Minibinder replacements against an E2 ubiquitin-conjugating enzyme

Target, an E2 ubiquitin-conjugating enzyme: NSTNTAETLLQEDPPAGVSGAPSENNIMVWNAVIFGPEGTPFEDGTFKLTIEFTEEYPNKPPTVRFVSKMFHPNVYADGSICLDILQNRWSPTYDVSSILTSIQSLLDEPNPNSPANSQAAQLYQENKREYEKRVSAIVEQSWRDC

Starting design, a 78-residue minibinder: EEEEEEREERERNYREMRILSRELRKKGLYPAPFSEEVGGRKIYLLIIKDKNGRVVLREKVYELKDIVEVWRRVLAAQ

Backbone model:
Amino acid sequence: NSTNTAETLLQEDPPAGVSGAPSENNIMVWNAVIFGPEGTPFEDGTFKLTIEFTEEYPNKPPTVRFVSKMFHPNVYADGSICLDILQNRWSPTYDVSSILTSIQSLLDEPNPNSPANSQAAQLYQENKREYEKRVSAIVEQSWRDC
Amino acid sequence: EEEEEEREERERNYREMRILSRELRKKGLYPAPFSEEVGGRKIYLLIIKDKNGRVVLREKVYELKDIVEVWRRVLAAQ
């Protein structure tokens, strides 16, 4: 039910922790920022993404990719994201805000059944201290990527 | 290669940006520093949204220190 899904996403706190704006060079490409959720290892990170739309949007999902360096179990080395709503669970009712909010939530709740980065997935499950150290480094790097 | 003083200034600005971003977010303001290269020059588009997603600042600047100055001004006005 798209109405219930939209209301849930719009009412999740905080929806303002994500931001996006069209590129000046190409209106079909958006630049986006996701702030790392408070209370997580990603806290204070400013993570940059691109969202590329095609003429098939909203019937098909846009292509979403981190441009900031990431260390997360469900993010590939090229910045692409293993997330079901960007693949087989896409709905035409999802907008940029709901996409970014879902990715922000993924930062806090990695999916162990869809590893895109095996080293991050292994550390997340087996050595949380080292996982958090590696995440802290990319949080700091996110500011240098500006 | 960059001079040591220039590197130290950039690092100071990055640290200050991180601090200011956190202070602004505590006030319900979300400062996003978008950057693009236009004509071979880097520009920064500063967008600040409130907790409802409304844009309360949109400003272009050209140096990292300008970001710090803008965010300080916004924070001081709170």

The site covered the target's strands and loops around P14 to N25, N31 to F35 and D44 to K48, together with its C-terminal end, W143 to C146. In the starting design, the binder's first helix lay against target W143, R144 and D44, and its first strand ran past target F35, V33 and N31 toward S23. All structures and effects on binding here came from a prediction model and are plausible estimates, not measurements.

Step 1. E36T ranked far lower than the starting design. In the binder's first strand, E36 had packed on target S23 and hydrogen-bonded to S23, N31 and the backbone of E24. Threonine kept no steady contact, and binder F34 also lost target S19 and G20. The shorter side chain probably could not reach these polar partners. The replacement was dropped.

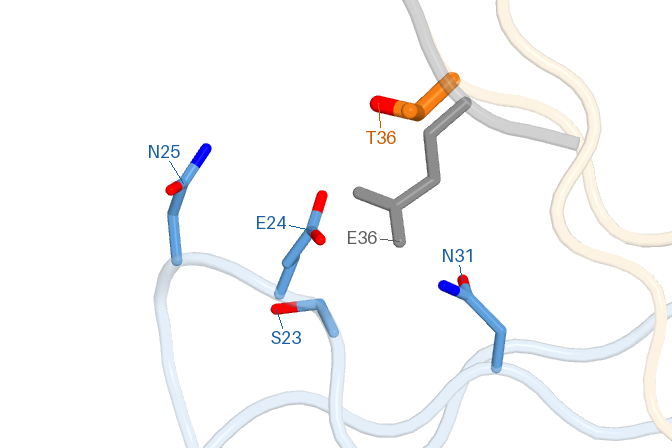
E36T beside target S23, E24, N25 and N31, with the old side chain gray, the new one orange and target residues blue. Here and below, any dashes link polar atoms that lie close in one sampled model; a bond that most other predictions lack is treated as absent in the text.

Step 2. Y30F left the ranking about the same. Earlier in that strand, tyrosine had rested on target A16, G17 and F35, and phenylalanine retained A16 and F35. The hydroxyl therefore seemed to contribute little. The starting design remained the best design so far.

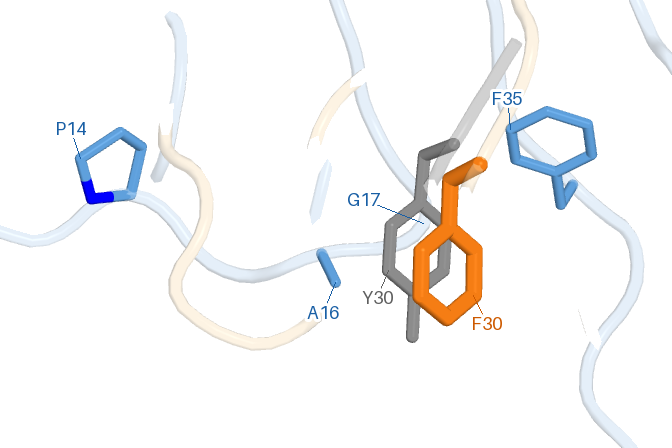
Y30F with target P14, A16, G17 and F35.

Step 3. Y14R+E37F strengthened the modelled interaction. In the first helix, Y14 had packed on target W143 and R144. Arginine kept the R144 packing and hydrogen-bonded to the backbones of R144 and C146, a role suited to its long reach and hydrogen-bond donors. In the first strand, E37 had only grazed target N25, whereas F37 made a backbone hydrogen bond to it. Binder P33 and L64 gained packing on target C146, as did binder F34 on A21. Meanwhile binder M17 and S21 left target W143, and binder K42 lost its bond to C146. Neither replacement could be credited alone, and both were carried forward.

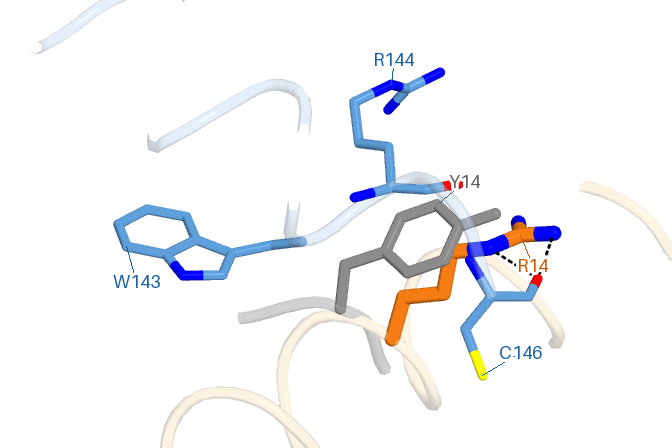
Y14R with target W143, R144 and C146.

Step 4. F34L ranked higher than the best design so far and was kept. In the middle of the first strand, phenylalanine had covered target S19, G20, A21, N31, A32 and V33. Leucine gave up S19 and N31, but binder P33 now packed on target T46, and binder K49 hydrogen-bonded to the backbone of target V18. A smaller hydrophobic group may have let the binder settle more closely on this patch.

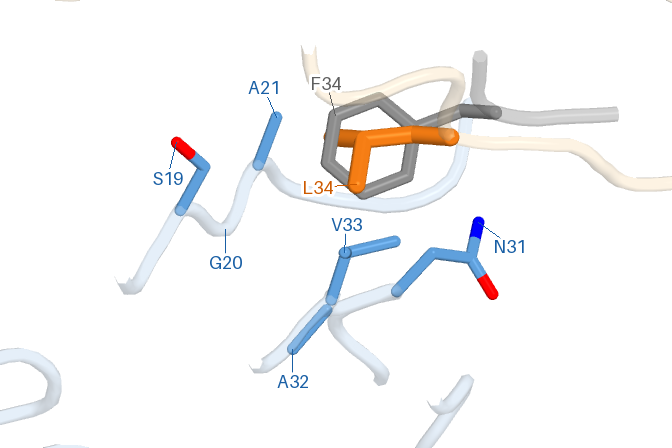
F34L with target S19, G20, A21, N31, A32 and V33.

Step 5. K60Q made no real difference to the ranking and was not kept. The third-strand lysine had formed a salt bridge with target E24, which the neutral glutamine only brushed. Elsewhere, binder R18 gained a salt bridge with target D44. Either the E24 pairing was worth little or the new one offset its loss.

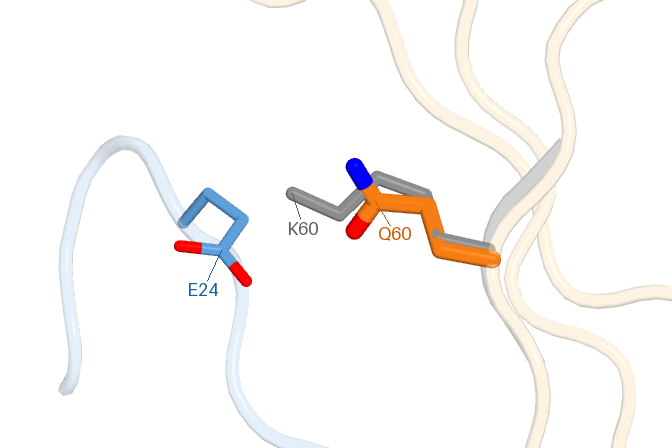
K60Q with target E24.

Step 6. E36A was far less likely to bind, by the model, and was discarded. Alanine had no side-chain group to make the glutamate's hydrogen bonds to target S23, N31 and E24, and the binder could no longer be placed with confidence. As in step 1, these bonds appeared to anchor the strand.

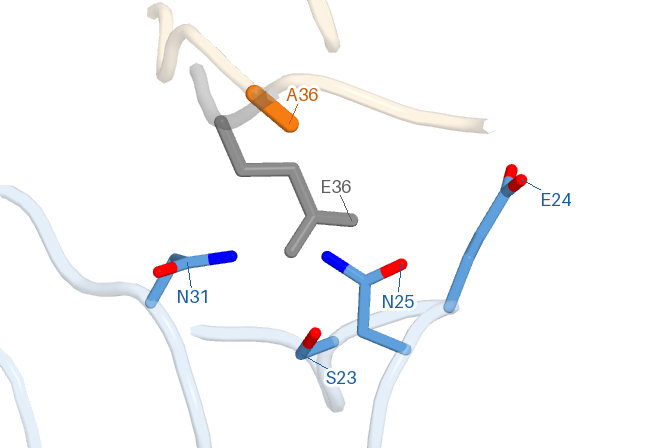
E36A laid onto the earlier design's pose, with target S23, E24, N25 and N31.

Step 7. With Y44I the modelled interaction got weaker. The second-strand tyrosine had packed on target C146, and isoleucine held no lasting contact. Binder R14 also lost its bond to C146, and binder P33 came off target T46. New contacts from binder V38 to target N25 and from binder K42 to the C146 backbone did not compensate. The ring's reach probably helped hold the target's terminus, and Y44 stayed.

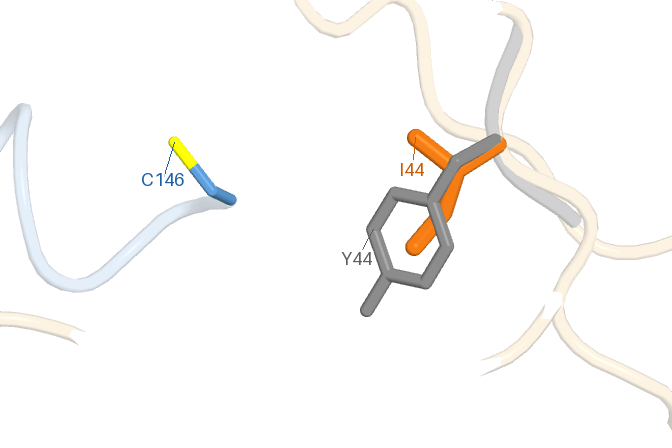
Y44I with target C146.

Step 8. E36M ranked far lower and was set aside. The model found no reliable arrangement for the complex. Methionine is about as long as glutamate but lacks its carboxylate, so length alone seemed insufficient for the polar site formed by target S23, E24 and N31.

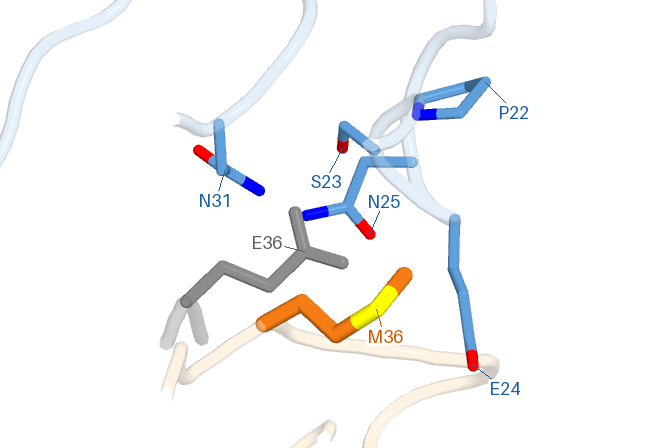
E36M laid onto the earlier design's pose, with target P22, S23, E24, N25 and N31.

Step 9. P33I+E36H made the modelled interaction much weaker, and neither was kept. The first-strand proline had packed on target T46, while E36 had supplied the bonds around target S23. The variant's placement was uncertain. Losing the glutamate could have been enough, given the earlier steps, so this said little about isoleucine at position 33.

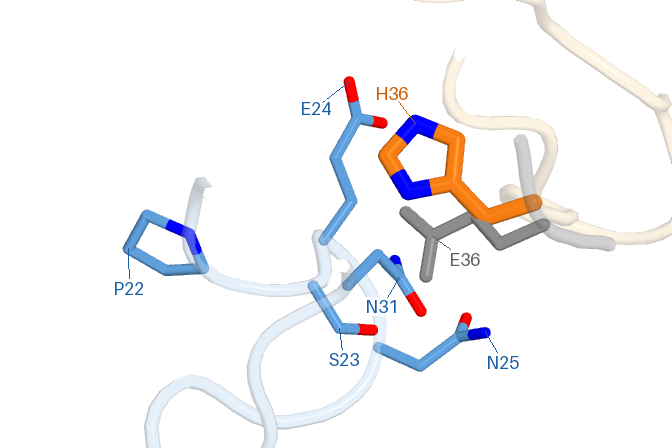
E36H laid onto the earlier design's pose, with target P22, S23, E24, N25 and N31.

Step 10. L34Q+E36L also ranked far lower and was dropped. It put a polar amide where leucine had packed on target G20, A21, A32 and V33, and a hydrocarbon where glutamate had made hydrogen bonds. No dependable pose emerged. Both were plausible mismatches, but their effects could not be separated.

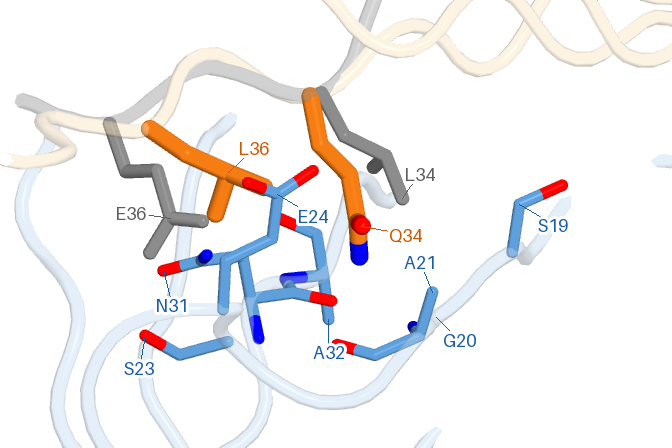
L34Q+E36L laid onto the earlier design's pose, with target S19, G20, A21, S23, E24, N31 and A32.

Step 11. Y30S was less likely to bind, by the model, and was not adopted. Tyrosine had been packing on target A16 and F35, and serine reached only F35. Binder R14 lost its bond to target C146, binder P33 its packing on T46, and binder S35 its hydrogen bond to K48. Together with Y30F, this suggested that the ring mattered more than the hydroxyl.

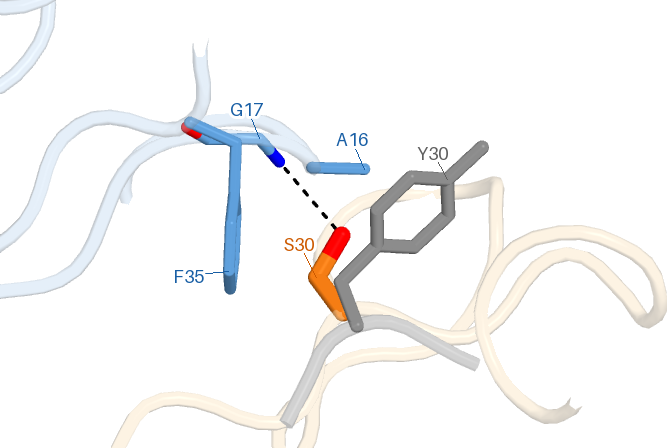
Y30S with target A16, G17 and F35.

Step 12. N52W ranked about level with the best design so far and was not kept. Both asparagine and tryptophan in this binder loop only skimmed target P14, and binder P33 lost its packing on target T46. Extra bulk at this edge of the site apparently found nothing useful to cover.

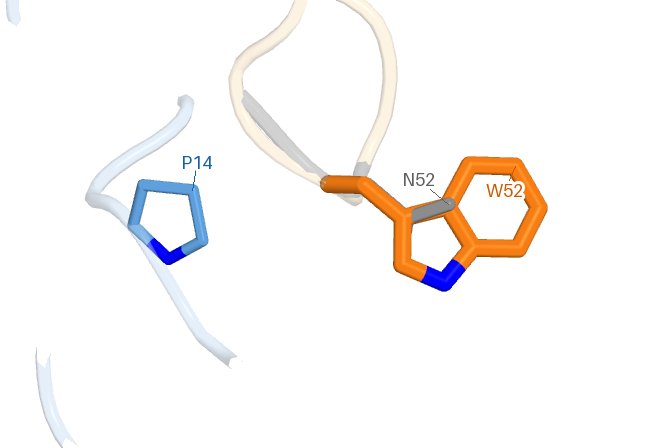
N52W with target P14.

Step 13. A32Q+K49R sharply weakened the modelled interaction and was dropped. Binder A32, in the first strand, had packed on target V33. Binder K49, in the second, had hydrogen-bonded to the backbones of target P15 and V18 and lain against A16 and S19. The model could not settle on a pose for the variant. Glutamine may have crowded the strand, or arginine may have fitted the lysine's backbone partners poorly, but neither was tested alone.

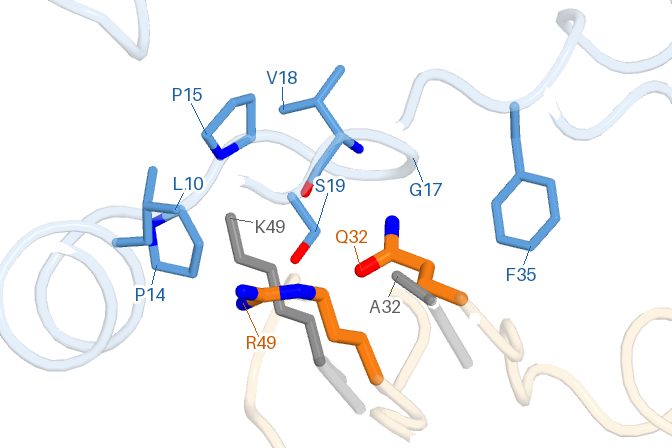
A32Q+K49R with target L10, P14, P15, G17, V18, S19 and F35.

Step 14. Y30W ranked higher and became the best design so far. Tryptophan covered target G17 as well as A16 and F35, which tyrosine had been touching. Binder L34 also shifted, gaining target N31 and losing target A32. With serine lower and phenylalanine level, the result suggested that this largely nonpolar patch rewarded a broad aromatic surface.

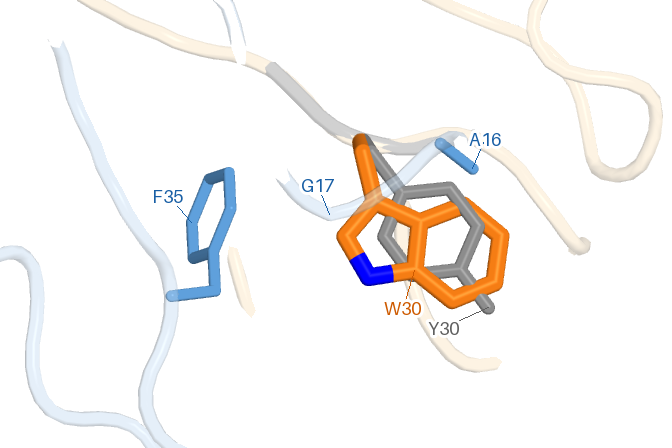
Y30W with target A16, G17 and F35.

Step 15. P31Y was much less likely to bind, by the model, and was discarded. This first-strand proline had made only glancing contact with target F35, yet the variant could not be positioned reliably. The contacts did not explain so large a loss. Proline may have shaped the strand, or tyrosine may have lacked room.

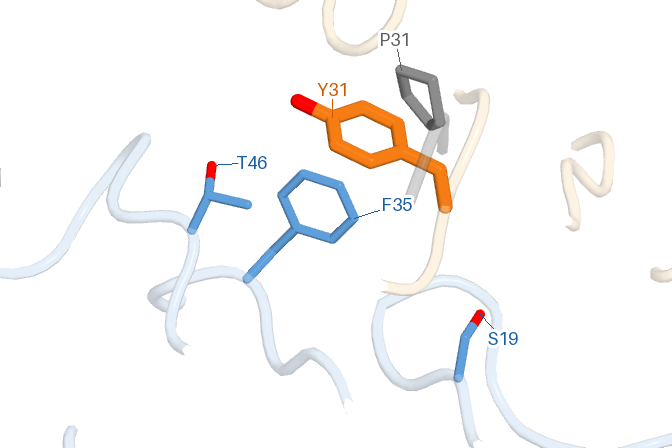
P31Y laid onto the earlier design's pose, with target S19, F35 and T46.

Step 16. R58E left the modelled interaction essentially unchanged and was not carried forward. The third-strand arginine had scarcely reached target A21, and glutamate made no persistent contact. The charge reversal was probably tolerated because the position lay at the margin of the interface.

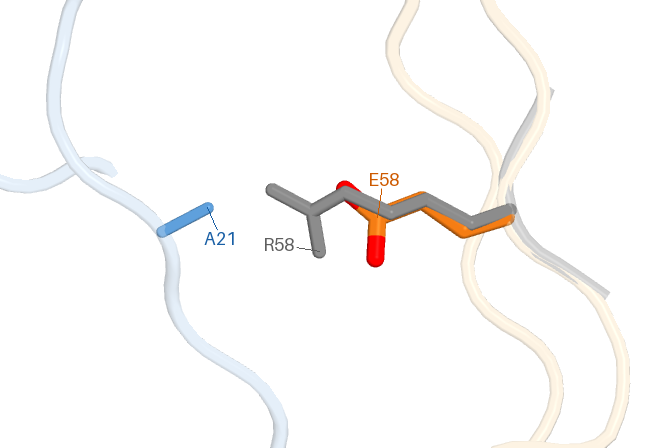
R58E with target A21.

Step 17. R22H ranked about the same, so R22 stayed. The first-helix arginine had formed a salt bridge with target D44, whereas histidine had no stable contact. Binder A32 gained packing on target F35. Binder R25 also paired with D44, which may have made the R22 bridge dispensable.

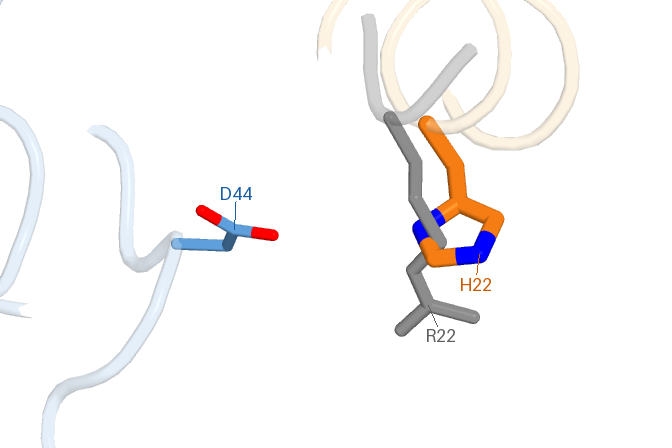
R22H with target D44.

Step 18. K42F+I43N ranked far lower and was rejected. In the second strand, K42 had lightly touched target D145 and C146, and I43 had packed on target E24. The resulting pose was too uncertain to interpret. A ring beside the target's acidic end, or the loss of a strand-favoring hydrophobic residue, could each have been responsible.

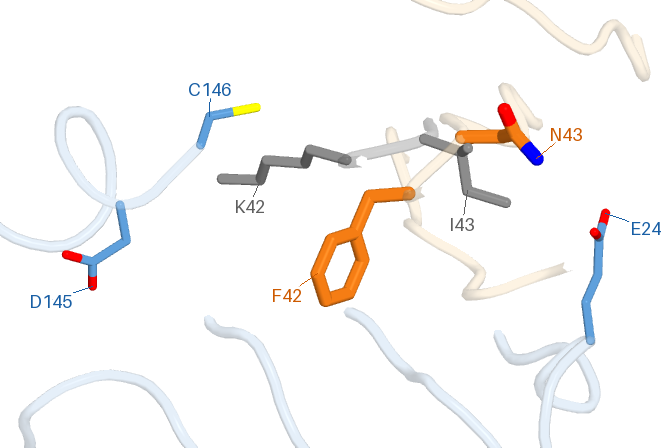
K42F+I43N laid onto the earlier design's pose, with target E24, D145 and C146.

Step 19. Under R18E+S35F the modelled interaction got far weaker, and the pair was dropped. Binder R18, in the first helix, had packed on target W143, and binder S35, in the first strand, had hydrogen-bonded to target K48. No trustworthy pose remained. Glutamate may have been repelled by nearby target D44, and phenylalanine removed a hydroxyl while adding bulk, but their shares were unresolved.

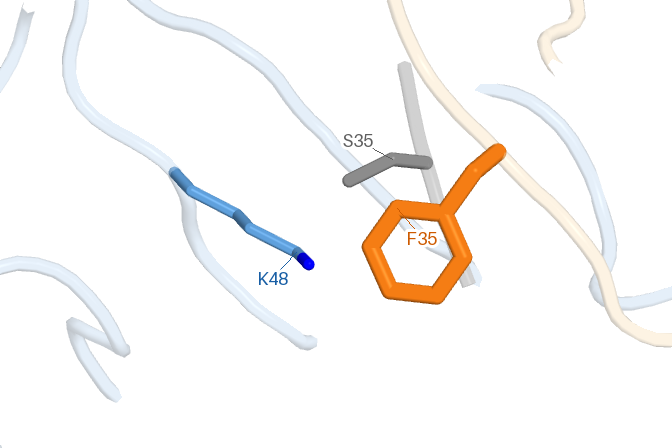
S35F laid onto the earlier design's pose, with target K48.

The best design overall came from step 14 and carried Y14R+F34L+Y30W+E37F. It ranked far higher than the start, and its interface was predicted with confidence.

Final design: EEEEEEREERERNRREMRILSRELRKKGLWPAPLSEFVGGRKIYLLIIKDKNGRVVLREKVYELKDIVEVWRRVLAAQ

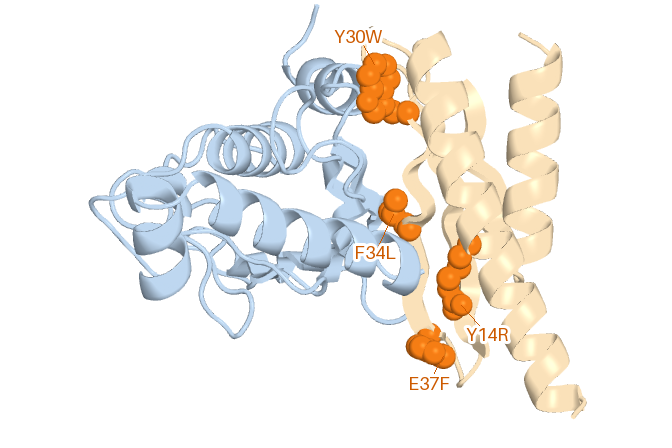
The final complex, with the target pale blue, the binder pale orange and the side chains that differ from the start as orange spheres.

The predictions favored a binder whose first strand carried much of the interface. Position 36 called for glutamate, hydrogen-bonded to target S23, N31 and the E24 backbone, and shorter or nonpolar substitutes were strongly disfavored. Position 30 did best with a large aromatic over target A16, G17 and F35, and position 34 with leucine rather than phenylalanine against target G20, A21 and V33. At the target's C-terminus, the model preferred tyrosine to isoleucine at binder position 44. It also favored binder R14, bonded to the R144 and C146 backbones, though only as tested together with F37.

The predictions argued against removing E36, shrinking position 30 to serine or putting tyrosine in place of P31. Binder R18, A32, S35, K42, I43 and K49 looked safer left alone, although that evidence came only from paired replacements. Binder positions 22, 52, 58 and 60 tolerated the replacements tried, but offered no predicted gain.